# Substitutions at the interface between a nanobody and an archaeal STAS domain-containing protein

The starting design is a 115-residue nanobody (VHH) that sits across helices and an adjoining loop of its target, a STAS domain-containing protein from Archaea. All structures and effects on binding described here are computational predictions, not measurements.

Target sequence: MYKLEFLGDNNFYLKVIGNFPPTVAETFKDEFLKKTEDLDSFSVIVDLSNADLVRLSSIDIILDLLKENNKKLTKSAYIIIHNPPLSEELKYVIEEAKSPKRKIVKSLKEAKKWIGIKDVIIHREDSE

Starting design: QVQLVESGGALVQPGGSLRLSCAASGFTIKDLNPRWYRQAPGKEREWVAGMFGIRGRISYEDSVKGRFTISRDDARNTVYLQMNSLKPEDTAVYYCNVLDEELYWGQGTQVTVSS

Predicted starting complex, target first:
Amino acid sequence: MYKLEFLGDNNFYLKVIGNFPPTVAETFKDEFLKKTEDLDSFSVIVDLSNADLVRLSSIDIILDLLKENNKKLTKSAYIIIHNPPLSEELKYVIEEAKSPKRKIVKSLKEAKKWIGIKDVIIHREDSE
Amino acid sequence: QVQLVESGGALVQPGGSLRLSCAASGFTIKDLNPRWYRQAPGKEREWVAGMFGIRGRISYEDSVKGRFTISRDDARNTVYLQMNSLKPEDTAVYYCNVLDEELYWGQGTQVTVSS
């Protein structure tokens, strides 16, 4: 499952929980494209700290989305905490999308620093 | 019935070699990214080697890089782990998995590296 939050100033927070099956990946892609269709640019924090491994079919969908967004993306940060196989997976997905604006980080603090925001409260980061 | 079966684990001396096999049945591994993990006694399971991304790019955990080689035989629906220059710290139960809607694990195969 996922949770998507708009942070203001064309910044988004995405939290992925568990696996990310193709049906969920398509739902996210459609929602995100809709929310960004009228924006010239945006930045995203992608919180993968509670994510599992991702299916190859979901990676295909995500890669297509990343390639479509390269023109509008200012920066994105991917939070992975001690999950080497997920980190390797995402490294290759980012490389395949050819996007140097995307960075794997180890904390929300590093993510905020990379995309250039501070003191933003993210309501969906908390465990509810 | 979906099943993964690891085999090839044995007792070997330091510096020795083993080849592990992971045979899949009830599904086809051709379009999936198989991975190897290991679990030493009293430790958490750790990733060792795997295939990643849509191109199935191969990556290794740092401590096994240059010594272990993952490979696949899609015709036999089987994944392999060639382990060379084995060390006592490689002693563990070795597991393969593939990600599907649910995470599937085999029963594991014991590798023991000891004089």

Numbering is sequential along each chain and follows no antibody scheme. In CDR1, Arg35 forms a salt bridge with target Glu89, while framework Trp47 rests against target Pro84, Pro85 and Glu88. In CDR2, Phe52 covers target Pro85, Glu88, Glu89 and Tyr92, Gly53 makes a backbone hydrogen bond with Glu89, and Ile54 meets target Leu56, Asp60 and Leu63. Binder Arg57 lies along target Tyr92 and pairs with Glu95, and binder Ser59 hydrogen-bonds to Glu88. In CDR3, Leu99 contacts target loop residues Leu53, Val54 and Arg55, and Glu101 forms a salt bridge with that arginine.

## 1. Leu99→Trp

Leu99→Trp in CDR3 scores far below the starting design, which remains the incumbent. Leucine fits against target Leu53, Val54 and Arg55, whereas with tryptophan the nanobody cannot be placed reliably. The indole may be too large for this site.

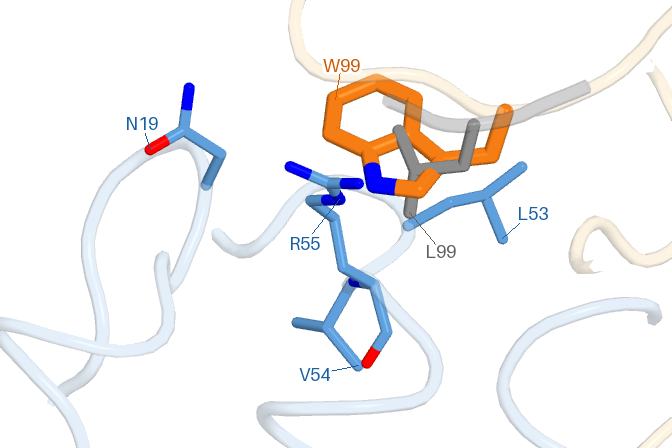
Leu99→Trp, with the old side chain in gray, the new one in orange, and target Asn19, Leu53, Val54 and Arg55 in blue. Dashes in these pictures mark polar contacts in a single prediction; the discussion ignores those that don't recur across predictions.

## 2. Leu99→Phe

Leu99→Phe also scores far below the incumbent. Leucine's contacts with the target loop again give way to an uncertain binding mode. Since both aromatic replacements fail, the site probably depends on leucine's size and branched shape as well as its hydrophobicity.

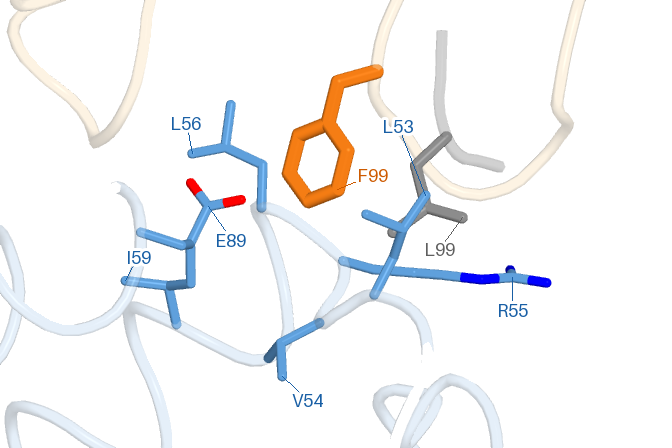
Leu99→Phe beside target Leu53, Val54, Arg55, Leu56, Ile59 and Glu89.

## 3. Glu101→Arg

With Glu101→Arg in CDR3, the design scores above the incumbent and replaces it. The salt bridge to target Arg55 disappears, and the new arginine finds no lasting partner. In CDR2, however, binder Ile54 and Arg55 gain backbone hydrogen bonds to target Glu96. The benefit therefore seems indirect, perhaps arising from a shifted pose or from a net charge better suited to this largely acidic site.

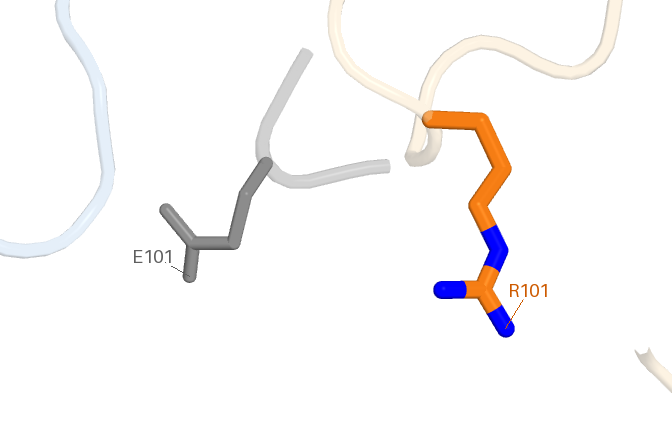
Glu101→Arg, with the old binder laid onto the new pose and no target residue near enough to be drawn.

## 4. Ile54→Arg

Ile54→Arg in CDR2 scores above the incumbent and is carried forward with Arg101. In the incumbent, isoleucine touches target Glu96 and makes a backbone hydrogen bond with it. Arginine instead lies against target Leu56, forms a salt bridge with Asp60 and makes a backbone hydrogen bond with Tyr92. Its aliphatic stem and charged tip plausibly suit this pairing of a hydrophobic residue with an acidic one.

Elsewhere, binder Arg55 trades its backbone bond to target Glu96 for a salt bridge, binder Arg57 pairs with Glu88, and binder Arg35 reaches Leu53. The bond between binder Gly53 and target Glu89 is lost.

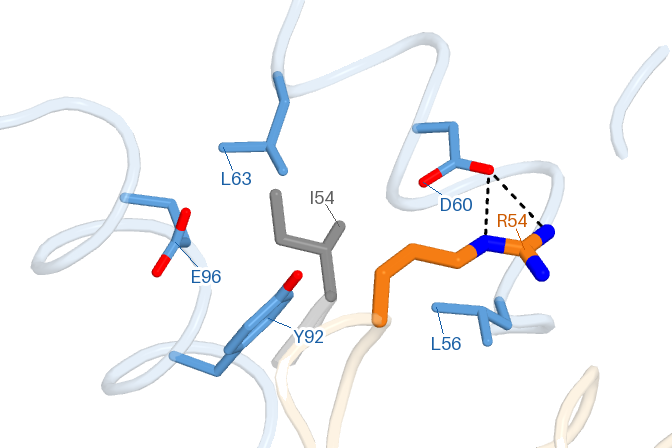
Ile54→Arg among target Leu56, Asp60, Leu63, Tyr92 and Glu96.

## 5. Arg57→Tyr

The design carrying Arg57→Tyr in CDR2 scores below the incumbent. Arginine forms salt bridges with target Glu88 and Glu95 and lies against Lys91, Tyr92 and Glu95. Tyrosine retains only the Tyr92 contact, suggesting that a neutral ring cannot make up for the lost charge pairing.

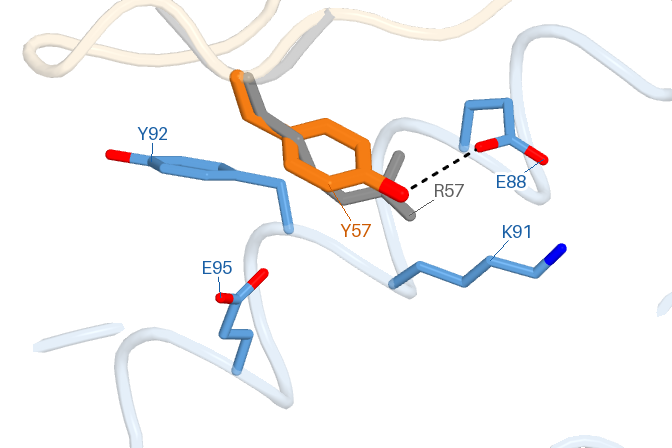
Arg57→Tyr with target Glu88, Lys91, Tyr92 and Glu95.

## 6. Arg54→Ser

Arg54→Ser scores far below the incumbent. Arginine ties CDR2 to target Leu56, Asp60 and Tyr92, and with serine no dependable arrangement of the complex emerges. A short, neutral side chain presumably supplies neither the nonpolar surface nor the salt bridge.

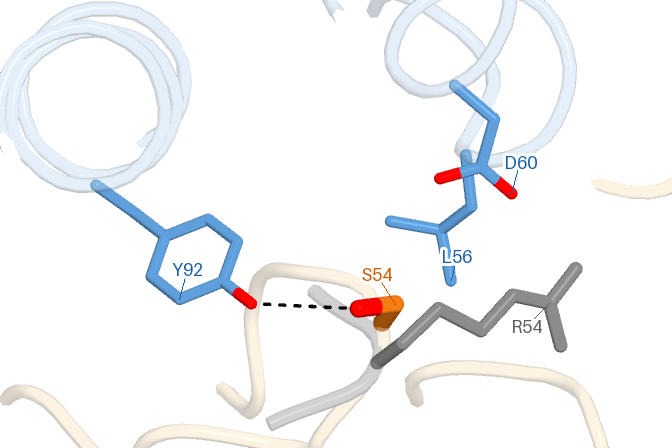
Arg54→Ser near target Leu56, Asp60 and Tyr92.

## 7. Asp100→Trp

Asp100→Trp in CDR3 gives a design that scores below the incumbent. The backbone hydrogen bond to target Arg55 survives, but aspartate's salt bridge to the same residue does not. Tryptophan adds no contact in return, so the lost negative charge or the unused bulk may account for the decline.

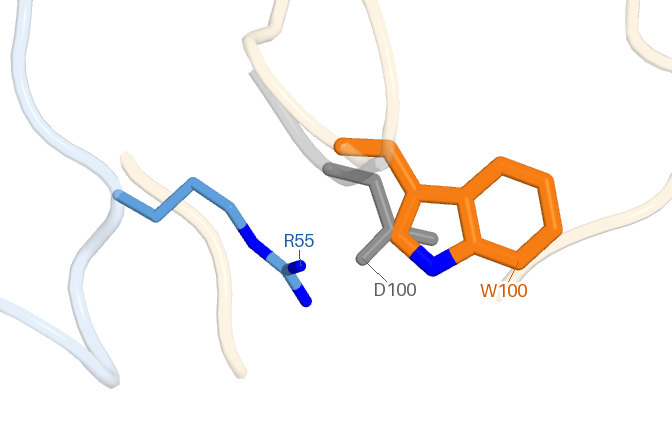
Asp100→Trp next to target Arg55.

## 8. Leu103→Phe

Leu103→Phe in CDR3 scores above the incumbent and is retained alongside Arg54 and Arg101. Leucine has no persistent contact with the target, whereas phenylalanine reaches target Asp52 and Leu53. The larger, flat side chain probably extends the covered part of this loop.

Binder Asn33 also gains contact with target Leu56, and binder Arg55 settles against Tyr92, adding a backbone hydrogen bond. Meanwhile, binder Arg57 loses its packing against target Lys91 and Glu95, and binder Asp100 loses its salt bridge to target Arg55.

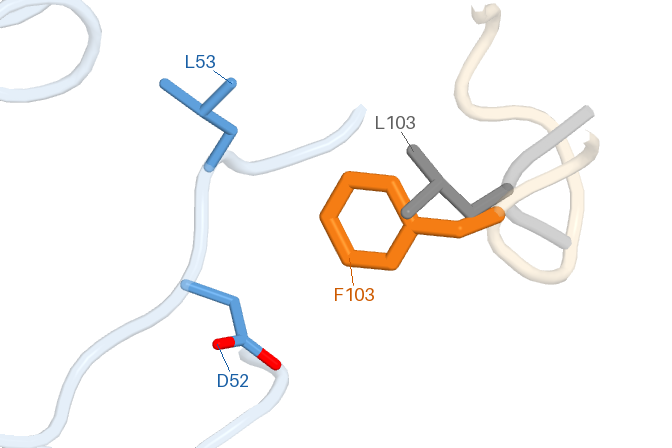
Leu103→Phe beside target Asp52 and Leu53.

## 9. Phe52→Leu

With Phe52→Leu in CDR2, the design scores far below the incumbent. Phenylalanine spans target Pro85, Glu88 and Glu89, while the leucine variant has no well-defined position on the target. A smaller, branched side chain may be unable to cover this helical surface as the ring does.

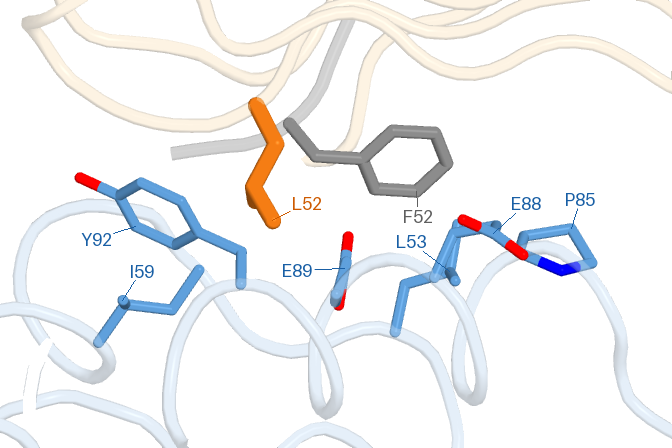
Phe52→Leu with target Leu53, Ile59, Pro85, Glu88, Glu89 and Tyr92.

## 10. Arg57→Lys

Arg57→Lys scores about level with the incumbent, and arginine stays. Lysine preserves both the contact with target Tyr92 and the salt bridge to Glu95, although binder Asn33 loses touch with target Leu56. Together with the tyrosine result, this suggests that position 57 needs a long, positively charged side chain of either kind.

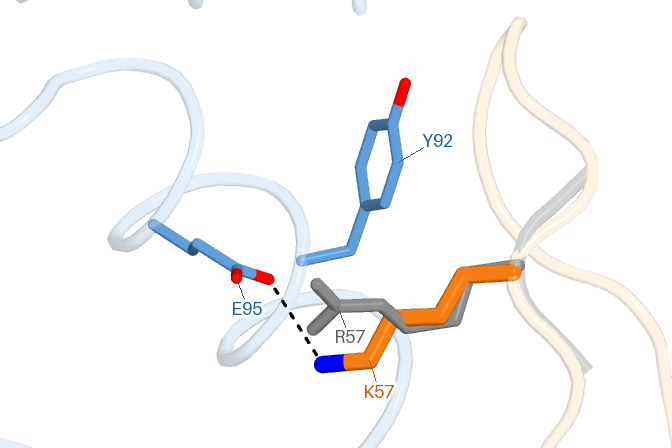
Arg57→Lys alongside target Tyr92 and Glu95.

## 11. Ser59→Glu

Ser59→Glu in CDR2 scores far below the incumbent. Serine sits against target Glu88 and hydrogen-bonds to it, but the glutamate variant cannot be positioned with confidence. A longer, negatively charged side chain would be expected to crowd and repel that carboxylate.

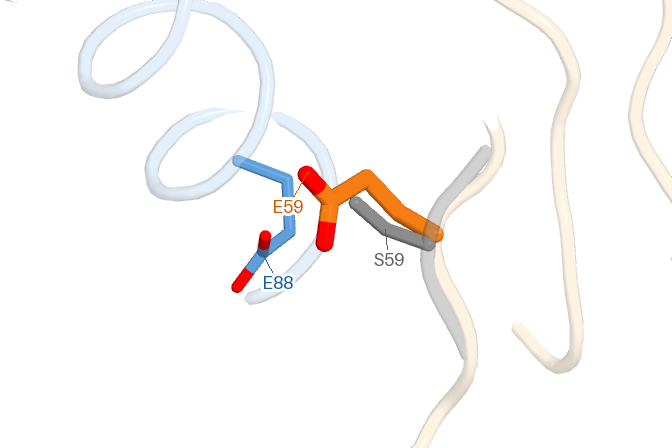
Ser59→Glu near target Glu88, with the variant laid onto the earlier design's pose.

## 12. Arg35→Pro

The CDR1 substitution Arg35→Pro scores far below the incumbent. Proline keeps the contact with target Leu53 but loses the salt bridge to Glu89. CDR3 changes too: binder Leu99 separates from target Val54 and Arg55, and binder Asp100 exchanges its backbone bond to that arginine for a salt bridge. Binder Arg57 regains packing against target Glu95. The missing charge is a likely cause of the decline, although proline may also distort the nanobody backbone.

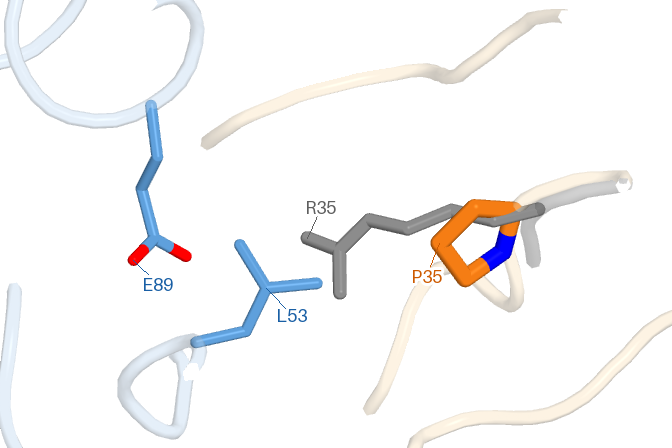
Arg35→Pro with target Leu53 and Glu89.

## 13. Phe52→His

Phe52→His scores below the incumbent. Histidine still meets target Glu88 and Glu89 but contacts Tyr92 in place of Pro85, and binder Ser59 loses its hydrogen bond to Glu88. The smaller, more polar ring seems to be a partial stand-in, and its flatness may explain why it costs less than leucine.

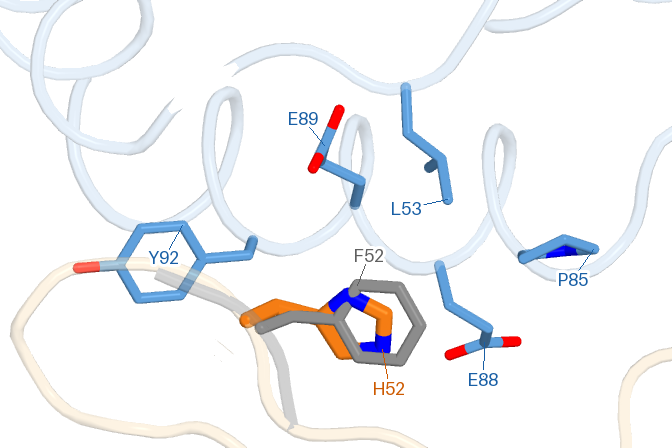
Phe52→His among target Leu53, Pro85, Glu88, Glu89 and Tyr92.

## 14. Phe52→Tyr

The design with Phe52→Tyr scores far below the incumbent. Like histidine, tyrosine keeps target Glu88 and Glu89 and exchanges Pro85 for Tyr92. Binder Asn33 loses target Leu56, and binder Arg55 loses its packing and backbone bond with Tyr92. In return, binder Arg57 regains packing against Glu95, and binder Asp100 recovers its salt bridge to target Arg55. The added hydroxyl may be hard to accommodate, but the ring's own contacts do not explain why tyrosine fares worse than histidine.

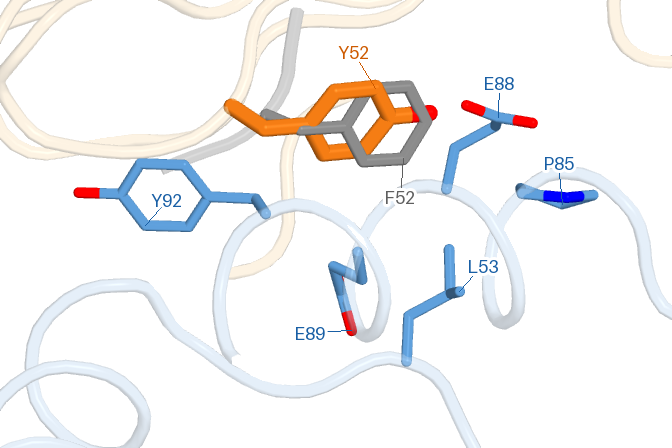
Phe52→Tyr among target Leu53, Pro85, Glu88, Glu89 and Tyr92.

## 15. Leu32→Pro

Leu32→Pro in CDR1 scores roughly on a par with the incumbent and is not adopted. Either residue only grazes target Leu56, which may explain the tolerance. Binder Asp100 loses its backbone bond to target Arg55, and binder Phe103 loses target Leu53, without evident cost.

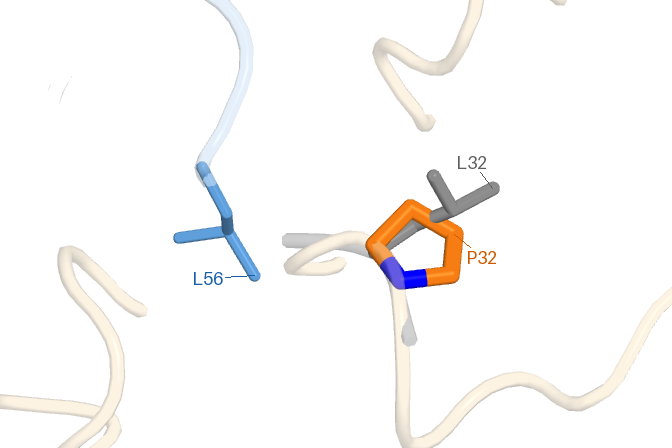
Leu32→Pro near target Leu56.

## Final design and target preferences

The best overall is design 8, which carries Ile54→Arg + Glu101→Arg + Leu103→Phe. It scores far above the starting design, and its interface is predicted with confidence.

Final design: QVQLVESGGALVQPGGSLRLSCAASGFTIKDLNPRWYRQAPGKEREWVAGMFGRRGRISYEDSVKGRFTISRDDARNTVYLQMNSLKPEDTAVYYCNVLDREFYWGQGTQVTVSS

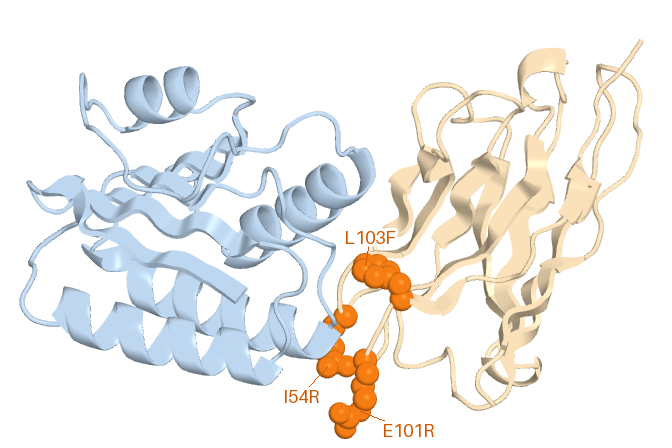
The whole final complex, with the target in pale blue, the binder in pale orange, and the side chains that differ from the start as orange spheres.

The predictions favor a binder that meets the target's acidic helices with long, positive side chains. Binder Arg35, Arg54, Arg55 and Arg57 pair with target Glu89, Asp60, Glu96 and Glu95, respectively, and lysine serves about equally well at 57. Arginine is also preferred to glutamate at 101, even without a direct partner.

The favored packing depends on shape. Binder Phe52 covers the surface around target Pro85 together with Trp47, which is never varied, while the small Ser59 hydrogen-bonds to target Glu88. Along the target loop, the preferred binder residues are leucine at 99, aspartate at 100 and phenylalanine at 103.

The predictions disfavor aromatic residues at binder position 99, tryptophan at 100, glutamate at 59 and the tested losses of positive charge at 35, 54 and 57. At position 52, leucine, histidine and even the closely related tyrosine all fall short of phenylalanine.